# Antibody Fv edits against ribosomal protein uS15

An arginine, third from the end of the chain, sat in the C-terminal tail of the target, small ribosomal subunit protein uS15 from Campylobacter jejuni subsp. jejuni serotype O:2. This tail and the neighbouring helices formed the site studied here.

Target sequence: MALDSAKKAEIVAKFAKKPGDTGSTEVQVALLTARIAELTEHLKIYKKDFSSRLGLLKLVGQRKRLLSYLKRKDYNSYSKLITELNLRDK

Starting Fv: VH: QVQLVQSGAEVKKPGASVKVSCKASGYTFTFDDINWVRQAPGQGLEWMGWISLSSGDTNYAQKVQGRVTMTADTSTSTAYMDLRSLRSDDTAVYYCAREDGLIRPNLMDVWGQGTTVTVSS VL: DIVMTQTPLSLSVTPGQPASISCKSSQSLLGVIDNDYLYWYLQKPGQPPQLLIYKASNRYSGVPDRFSGSGSGTDFTLKISRVEAEDVGIYYCMQTRNDPYTFGQGTKVEIK

Computed backbone of the complex, before any changes:
């Protein structure tokens, strides 16, 4: 849990599909991407933190599943999201 | 540590093809992307495209689109770049570079030693 | 395509003196989540490029602290606080904000 409340709120506001939306697929993917980035930077410093490394892999898997869902549900939103977040959905 | 070892230098005539290999050794995640970057003599660096080692998906630079095929053999952790219909301006050193395959498609931190391809009549 | 413009293209430096290289992009490299998608590489003679700075300002593992990156958006700078003989080579900026990845023209750094 590396995100602070202010950064989390900024991400939610940017990607929300409607006012008050904290749970849409787009918001969840954006929040996961932010957590993955922070945890990745942590692990470059603390290379022996294997529990955080396992957590990182779990977050990547969660993001992949949400992206697969969004791609099926709403391809245009998916395409915009991966471009905005600079992702290559593999 | 992860290393990328490329195949040896090639001399080709215009119109021929060349296939360069890039073998990853050490610790490699299946999510790695291999980028191909070339450098003509005395010139800067030019990105050619990438291939996903996990899915085989590719994206090619427009300048080489239609003449290049990038492939991978995941069982040997080897990527290949096949450039066809060679021209003299394809003379360059060809590098492969790994992107960190865990989470980020944009950190090219490990590079192969380079493969010199000379195209001359 | 995002065009990357480096200045100067050549730089001759007395050992121990600072050096500064500018990189300007034709489009913003700013990420929504992360820092800017701007990278600095050093290519020593006869070698492949080696990563120095990622995401505009982060030193890659093993890179001496005399190297620092700064800037945001479209304007970026690499600084070497004290140039050493081993720092000779061609420096490239590169962006990964969009495919295709693109490089600056390179800045050749030499020792006087």
């Amino acid at each position: 849990m590396a995100l602070d409340s202010a950064k989390k709120a900024e991400i939610v506001a940017k990607f929300a599909k409607k006012p008050g939306d904290t749970g849409s697929t787009e918001v969840q993917v954006a929040l996961l991407t932010a957590r993955i980035a922070e945890l990745t930077e942590h692990l470059k410093i603390y290379k022996k933190d294997f529990s955080s490394r396992l957590g990182l892999l779990k977050l990547v898997g969660q993001r992949k599943r949400l992206l697969s869902y969004l791609k099926r549900k709403d391809y245009n939103s998916y395409s915009k999201l991966i471009t905005e977040l600079n992702l290559r959905d593999k | 540590q992860v290393q990328l070892v490329q195949s040896g230098a090639e001399v080709k005539k215009p119109g021929a093809s060349v296939k360069v290999s890039c073998k990853a050794s050490g610790y490699t995640f299946t999510f790695d992307d291999i980028n191909w970057v070339r450098q003509a003599p005395g010139q800067g660096l030019e990105w050619m495209g990438w291939i996903s080692l996990s899915s085989g998906d590719t994206n090619y630079a427009q300048k080489v689109q239609g003449r290049v095929t990038m492939t991978a053999d995941t069982s040997t952790s080897t990527a290949y770049m096949d450039l066809r219909s060679l021209r003299s301006d394809d003379t360059a050193v060809y590098y492969c570079a790994r992107e960190d395959g865990l989470i980020r498609p944009n950190l090219m931190d490990v590079w192969g030693q380079g493969t010199t391809v000379t195209v001359s009549s | 395509d995002i065009v990357m413009t480096q200045t100067p293209l050549s730089l001759s430096v007395t050992p121990g003196q600072p050096a500064s290289i500018s990189c300007k992009s034709s489009q913003s490299l700013l990420g929504v989540i992360d820092n800017d998608y701007l990278y600095w590489y050093l290519q020593k003679p006869g070698q492949p490029p080696q990563l120095l700075i990622y995401k505009a300002s982060n030193r890659y593992s093993g890179v001496p602290d005399r190297f620092s990156g700064s800037g945001s958006g479209t304007d970026f700078t690499l600084k070497i606080s004290r140039v050493e003989a081993e720092d000779v080579g061609i420096y490239y900026c590169m962006q990964t904000r969009n495919d295709p990845y693109t490089f600056g023209q390179g800045t050749k750094v030499e020792i006087k």

All structures and outcomes came from computation, and none was measured in an experiment. Binder residues are marked HC (heavy chain) or LC (light chain), and unmarked residues belong to the target. Numbering runs sequentially along each chain and follows no antibody scheme.

Mutant 1. LC Val32Ala shortened a side chain in CDR-L1. The starting design could not be placed reliably on the target, so the valine's contacts were unknown. The mutant came out slightly ahead in the prediction and became the best design so far. The alanine lay against Phe15 and Glu84, with a backbone hydrogen bond to Lys14. A small side chain may have helped the loop settle against these helices.

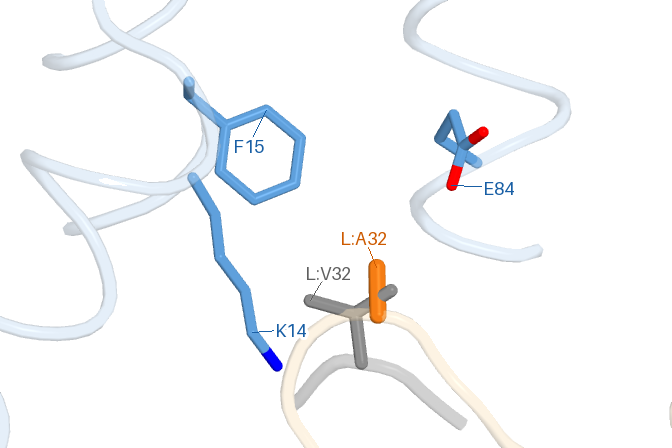
LC Val32Ala beside Lys14, Phe15 and Glu84, with the old side chain in gray, the new one in orange and target residues in blue. Throughout, dashed lines are the polar contacts of just the one model drawn; the text follows the consensus of the predictions, so the two can differ.

Mutant 2. HC Ser52Asp + HC Ser55Asp + HC Leu102Ile + LC Tyr60Phe spanned CDR-H2, CDR-H3 and CDR-L2. Only the leucine had made steady contact, touching Leu56 and Val60 with a backbone hydrogen bond to Arg63. The prediction came out about level with the best design so far, and the edits were dropped. HC Asp52 formed a salt bridge with Lys90 and HC Asp55 another with Lys64, while the isoleucine added Leu57. Lost light-chain links to Lys14, Glu84 and Arg88 may have offset these gains.

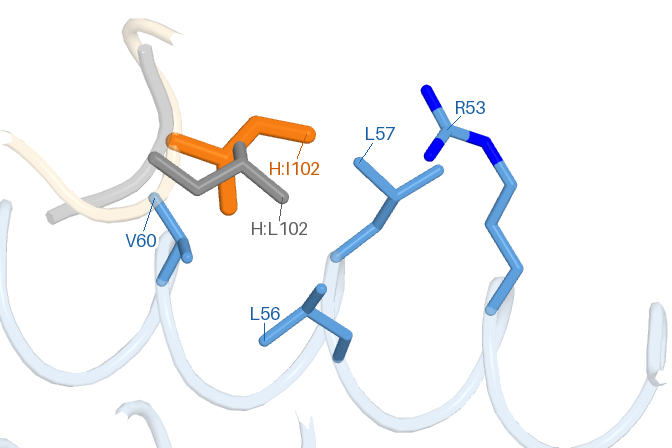
HC Leu102Ile with target Arg53, Leu56, Leu57 and Val60.

Mutant 3. HC Leu102Ile + LC Asp34Gly replaced the same leucine on Leu56 and Val60, along with a CDR-L1 aspartate that grazed Ala37. It came out neither ahead nor behind in the prediction and was not kept. The binder shifted, leaving the isoleucine on Val60 alone and the glycine without a partner. HC Ile103 reached Leu57, but HC Arg104 moved near the similarly charged Lys44, suggesting an even trade.

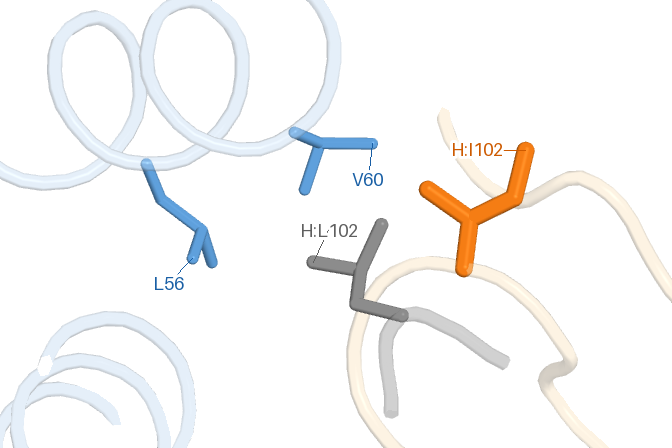
HC Leu102Ile with target Leu56 and Val60.

Mutant 4. HC Phe29Trp + HC Leu107Tyr enlarged a CDR-H1 residue resting on Arg53 and a CDR-H3 residue resting on Lys44. The predicted result was essentially a tie, so neither edit was retained. The tyrosine stayed against Lys44 and added a hydrogen bond to it, whereas the tryptophan lost Arg53, perhaps cancelling the benefit.

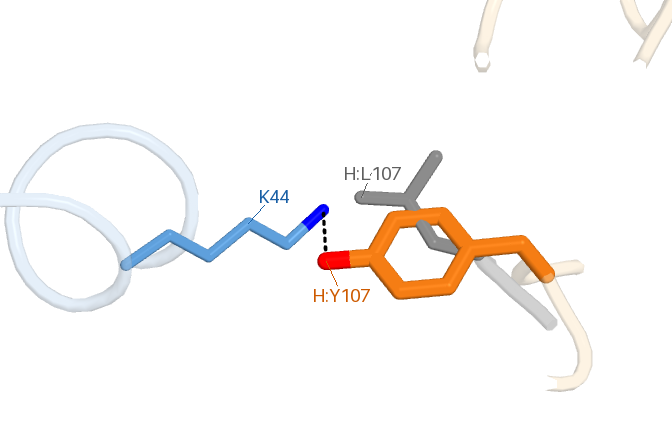
HC Leu107Tyr with target Lys44.

Mutant 5. HC Trp50Tyr + HC Asp100Gln changed a CDR-H2 ring lying against Arg88 and Lys90 and a CDR-H3 acid that brushed Thr40. The pair came out about even in the prediction and was set aside. The tyrosine kept Arg88 but not Lys90, the glutamine made no lasting contact, and HC Asn35 gained a hydrogen bond to Arg88. Either aromatic ring seemed able to support the arginine.

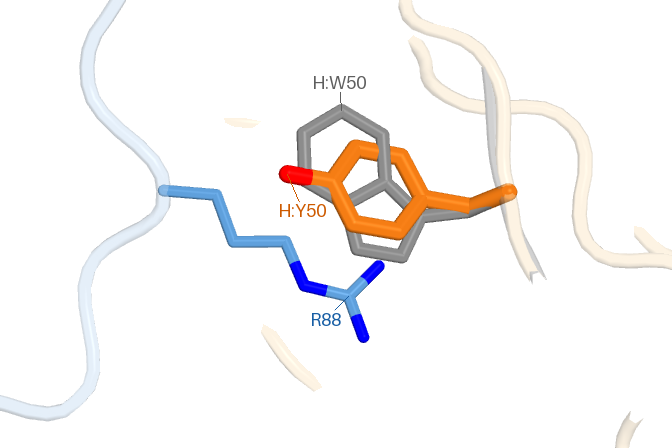
HC Trp50Tyr with target Arg88, the old binder superimposed on the new pose.

Mutant 6. LC Ala32Val + LC Tyr101Pro reverted the alanine beside Lys14, Phe15 and Glu84 and removed a CDR-L3 hydrogen bond to Arg88. In the prediction it drew roughly level, leaving the best design so far unchanged. The valine leaned on Lys14 and Phe15, the proline scarcely reached Arg88, and HC Arg104 gained hydrogen bonds to the backbone of Asn86 and Leu87. Valine could apparently fit in this setting, consistent with alanine's earlier advantage being small.

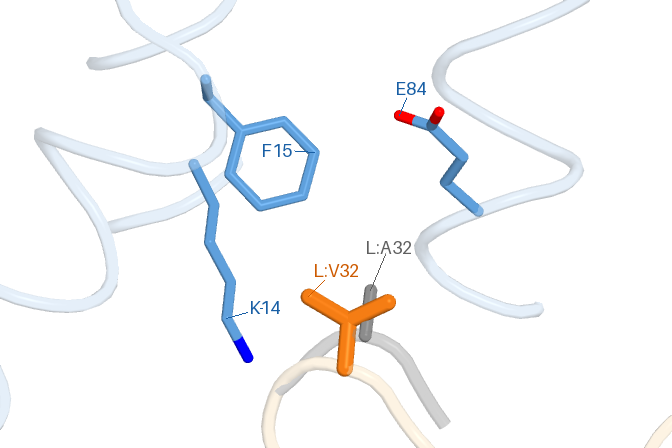
LC Ala32Val with target Lys14, Phe15 and Glu84.

Mutant 7. HC Ser55Asp + HC Arg104Gln + HC Asn106Tyr + HC Leu107Glu mainly altered CDR-H3. The arginine had hydrogen-bonded to Asn86 while lying against the positive Arg88, the leucine had touched Lys44, and the other two had lacked steady partners. This mutant came out ahead in the prediction, and all four edits were carried forward. HC Tyr106 lay on Asn86 and bonded to its backbone, HC Gln104 touched Lys44, and HC Asp55 grazed Asp89. HC Glu107 formed a salt bridge with Lys44, though near the negative Glu41. Better charge matching with this basic surface probably helped, but no edit was isolated.

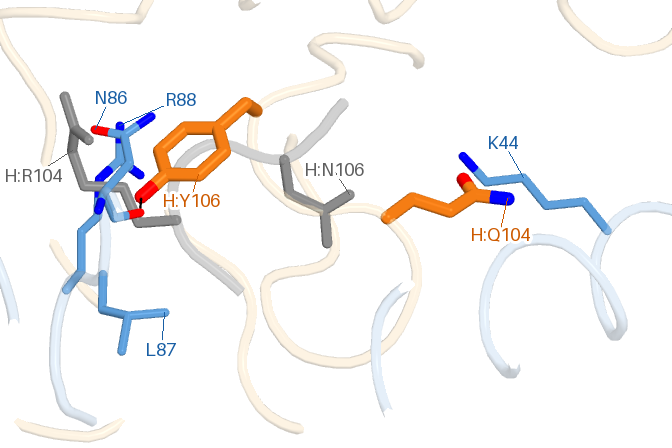
HC Arg104Gln + HC Asn106Tyr with target Lys44, Asn86, Leu87 and Arg88, the old binder superimposed on the new pose.

Mutant 8. HC Gln104Trp put a large ring in place of the glutamine touching Lys44. It came out behind in the prediction, and the glutamine stayed. The tryptophan reached Thr33, Leu85 and Leu87 and bonded to the Leu85 backbone. However, the binder moved, losing the HC Asp33 salt bridge to Lys90 and CDR-H3 contacts with Leu56 and Leu57. Making room for the ring likely cost more than it returned.

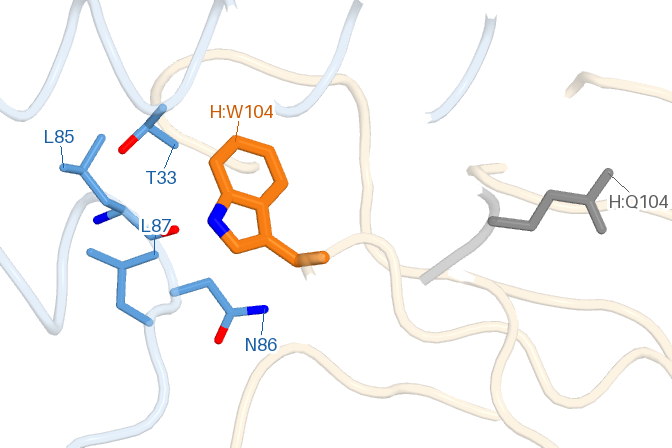
HC Gln104Trp with target Thr33, Leu85, Asn86 and Leu87, the old binder superimposed on the new pose.

Mutant 9. HC Leu102Ile + HC Pro105Asn changed the CDR-H3 leucine, then on Leu57 and Val60, and a proline with no steady contact. Together they came out far ahead in the prediction and were adopted. The isoleucine touched Val60, and the asparagine only skimmed Thr40 and Lys44. Nearby, HC Gly101 gained a backbone hydrogen bond to Lys90, and HC Gln104 settled on Arg88 and bonded to its backbone. Since the isoleucine had appeared in two level mutants, removing the proline may have freed the loop to meet the tail, although that edit was never tested alone.

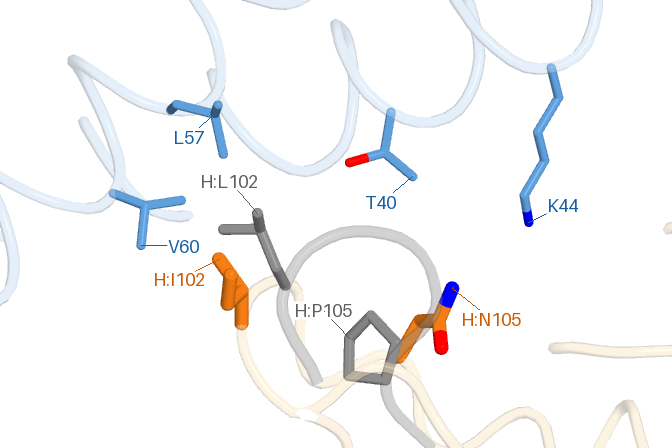
HC Leu102Ile + HC Pro105Asn with target Thr40, Lys44, Leu57 and Val60.

Mutant 10. HC Ile103Tyr + LC Gly31Lys + LC Asp34Tyr + LC Thr96Gln enlarged residues in CDR-H3, CDR-L1 and CDR-L3. The isoleucine had touched Thr40 and Leu56, and the glycine had grazed Glu84. The aspartate had paired with Lys7 near Glu10, and the threonine had made a backbone hydrogen bond to Asn86. The combination came out far behind in the prediction and was discarded. No reliable pose emerged, so contacts could not explain the result, though crowding was one possibility.

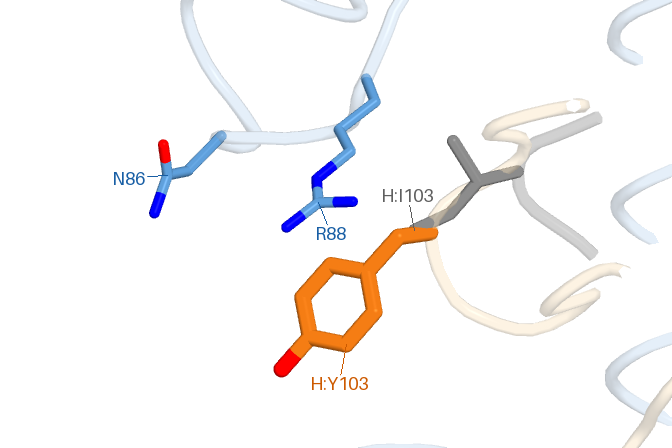
HC Ile103Tyr with target Asn86 and Arg88, the old binder superimposed on the new pose.

Mutant 11. HC Asp33Glu lengthened the CDR-H1 acid that bridged Arg88 and Lys90. The prediction was about unchanged, and aspartate remained. The glutamate paired with Arg88 only, while HC Asp55 took over the salt bridge to Lys90. Both positive charges still had acidic partners, which may have accounted for the tie.

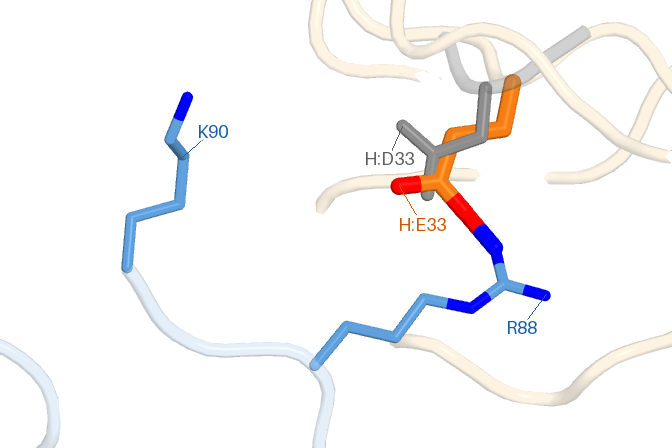
HC Asp33Glu with target Arg88 and Lys90.

Mutant 12. HC Asn35Glu + HC Trp50Tyr + HC Glu99Trp + LC Ala32Gln changed three heavy-chain residues that had respectively grazed, lain against and formed a salt bridge with Arg88, plus the alanine by Lys14, Phe15 and Glu84. In the prediction this set came out far behind, and it was dropped. HC Glu35 supplied a new salt bridge to Arg88, and both rings touched that arginine. Yet HC Gly101, HC Gln104 and HC Tyr106 each lost a contact with the tail, and LC Gln32 lacked the backbone-to-backbone bond with Glu84. Added bulk may have displaced both loops.

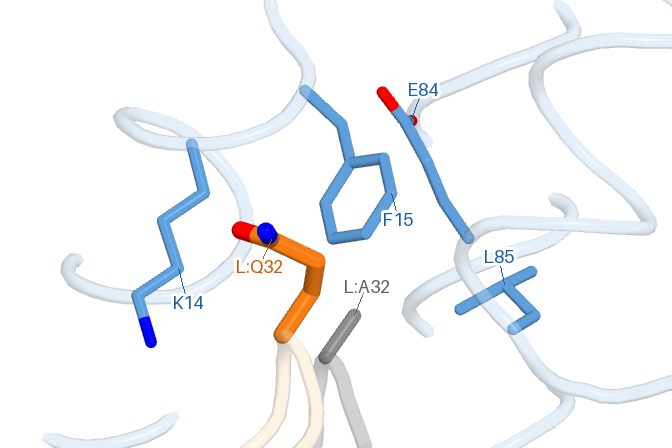
LC Ala32Gln with target Lys14, Phe15, Glu84 and Leu85.

Mutant 13. HC Ile103Thr + LC Asn35Ile replaced the isoleucine on Thr40 and Leu56 and a CDR-L1 asparagine without a steady partner. Coming out slightly ahead in the prediction, it became the best design so far. The threonine kept only Thr40, and LC Ile35 made no lasting contact. HC Glu107 no longer sat near Glu41, which may have eased repulsion, but the edited residues' own contacts did not explain the gain.

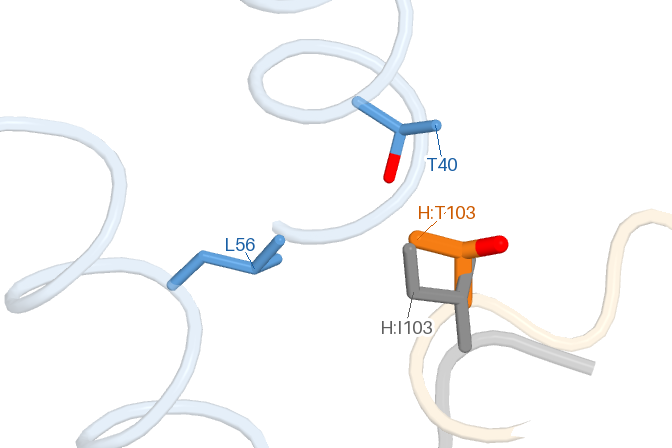
HC Ile103Thr with target Thr40 and Leu56.

Mutant 14. LC Asp34Gly + LC Tyr101Arg removed an acid, then paired with Lys14 but close to Glu10, and the tyrosine hydrogen-bonded to Arg88. The mutant came out narrowly ahead in the prediction, and both edits were kept. The glycine brushed Lys7, and neighbouring LC Ile33 gained a backbone hydrogen bond to that lysine. The new arginine sat near Arg88, normally an unfavorable pairing. Relief in CDR-L1 may have outweighed this, though the glycine had brought no evident gain in mutant 3.

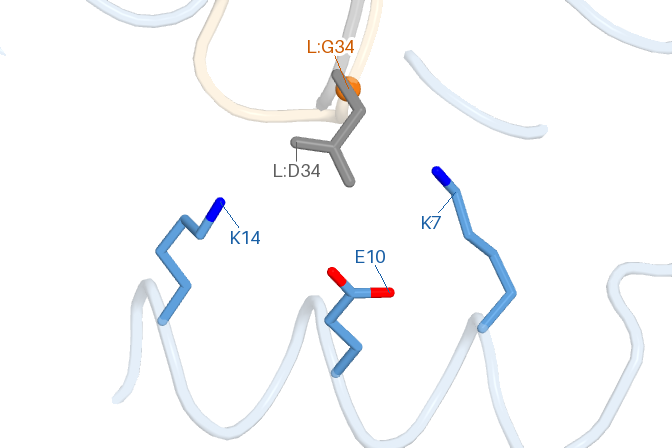
LC Asp34Gly with target Lys7, Glu10 and Lys14.

Mutant 15. HC Glu99Ser + HC Gly101Leu + HC Asn105Ser + LC Asp99Glu altered both CDR3 loops. The glutamate had formed a salt bridge with Arg88. The others had made only glancing contacts: the glycine with Lys90, the asparagine with Thr40, Glu41 and Lys44, and the aspartate with Arg88. The set came out behind in the prediction and was not retained. HC Ser99 had no partner, the other new residues touched the target only lightly, and HC Asp33 lost Lys90 to HC Asp57. Removing an acid from Arg88 was a plausible cause.

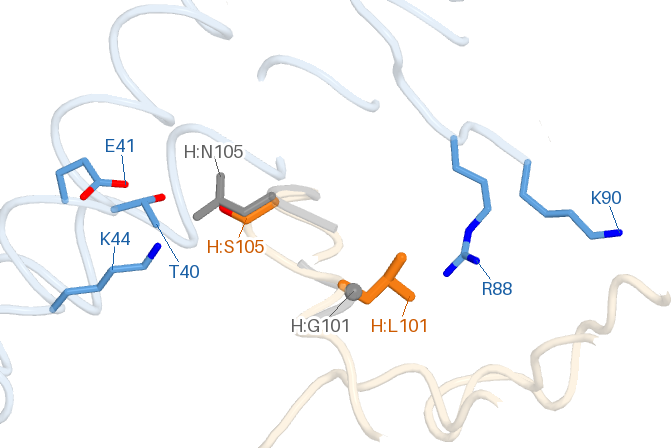
HC Asn105Ser + HC Gly101Leu with target Thr40, Glu41, Lys44, Arg88 and Lys90.

Mutant 16. HC Gln104Glu + HC Asn105Pro + HC Tyr106Asn + LC Arg97His also changed both CDR3 loops. The glutamine and tyrosine had bonded to the backbone of Arg88 and Asn86 respectively, and the asparagine had skimmed the helix around Glu41. The arginine had touched Asn86 and bonded to the Thr83 backbone. The mutant came out far behind in the prediction and was rejected. HC Glu104 kept the Arg88 contacts and added a salt bridge to Lys90, and the proline and histidine both met Asn86. However, HC Asn106 made no steady contact, and LC Ala32 lost Glu84. Losing the tyrosine and restoring the proline, partial reversals of mutants 7 and 9, may both have contributed.

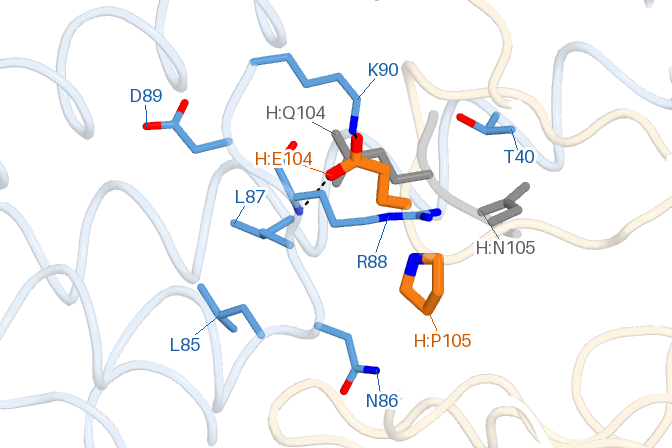
HC Gln104Glu + HC Asn105Pro with target Thr40 and the stretch from Leu85 to Lys90.

Mutant 17. LC Ala32Tyr + LC Tyr54Ser enlarged the alanine by Lys14, Phe15 and Glu84 and removed a framework ring that lay on Glu41 and Lys44 and hydrogen-bonded to the former. The pair came out far behind in the prediction, so neither edit was kept. The serine had no steady contact, and LC Tyr32 retained the alanine's neighbours but lost the backbone-to-backbone bond with Glu84. Either loss could have mattered.

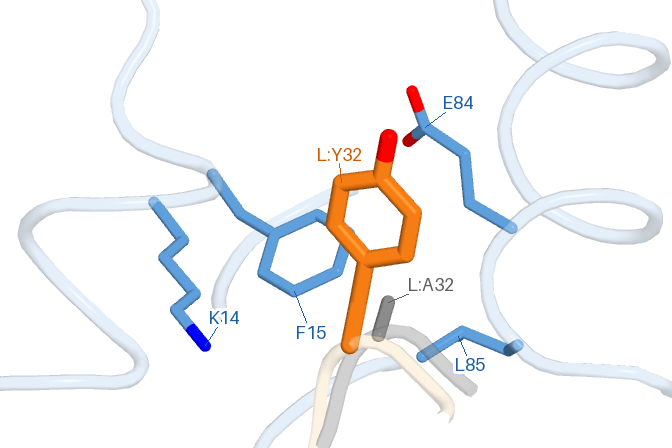
LC Ala32Tyr with target Lys14, Phe15, Glu84 and Leu85.

The overall best was mutant 14, which came out far ahead of the start in the prediction and had a confidently modelled interface. It carried HC Ser55Asp + HC Leu102Ile + HC Ile103Thr + HC Arg104Gln + HC Pro105Asn + HC Asn106Tyr + HC Leu107Glu, together with LC Val32Ala + LC Asp34Gly + LC Asn35Ile + LC Tyr101Arg.

Final Fv: VH: QVQLVQSGAEVKKPGASVKVSCKASGYTFTFDDINWVRQAPGQGLEWMGWISLSDGDTNYAQKVQGRVTMTADTSTSTAYMDLRSLRSDDTAVYYCAREDGITQNYEMDVWGQGTTVTVSS VL: DIVMTQTPLSLSVTPGQPASISCKSSQSLLGAIGIDYLYWYLQKPGQPPQLLIYKASNRYSGVPDRFSGSGSGTDFTLKISRVEAEDVGIYYCMQTRNDPRTFGQGTKVEIK

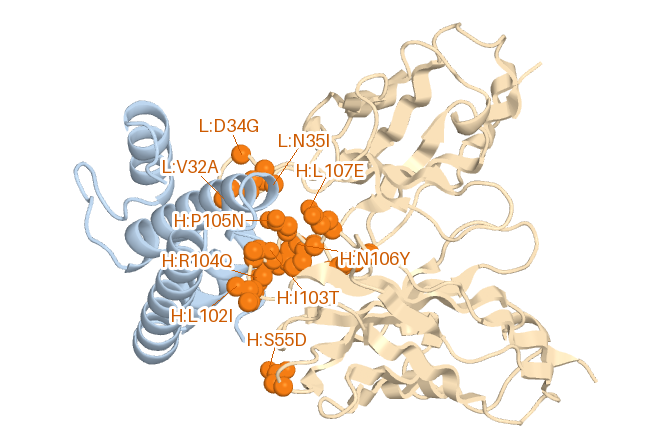
The whole final complex, with the target in pale blue, the binder in pale orange and side chains that differ from the start as orange spheres.

The predictions favored a binder that met the target's basic tail with acids, aromatic rings and hydrogen bonds to its backbone. HC Asp33 paired with Arg88 and Lys90, HC Glu99 paired with Arg88, and HC Trp50 lay against that arginine. Glutamate at HC 33 and tyrosine at HC 50 appeared tolerable. HC Gln104 and HC Tyr106 held the tail's backbone, while LC Tyr37, LC Thr96 and LC Arg97 gathered around Asn86.

On the helices, the favored design placed hydrophobic HC Ile102 on Leu57 and Val60, HC Thr103 on Thr40, acidic HC Glu107 at Lys44, and LC Tyr54 across Glu41 and Lys44. In CDR-L1, small residues at LC 32 and LC 34 flanked LC Ile33, which rested on Ile11, Thr33 and Ala34.

The predictions disfavored tryptophan at HC 104. Less certainly, because the edits came in groups, they disfavored proline at HC 105, residues larger than valine at LC 32, and the loss of HC Glu99, HC Tyr106 or LC Tyr54. They also went against enlarging several interface residues at once, and new contacts often brought no predicted benefit when existing ones were lost in exchange.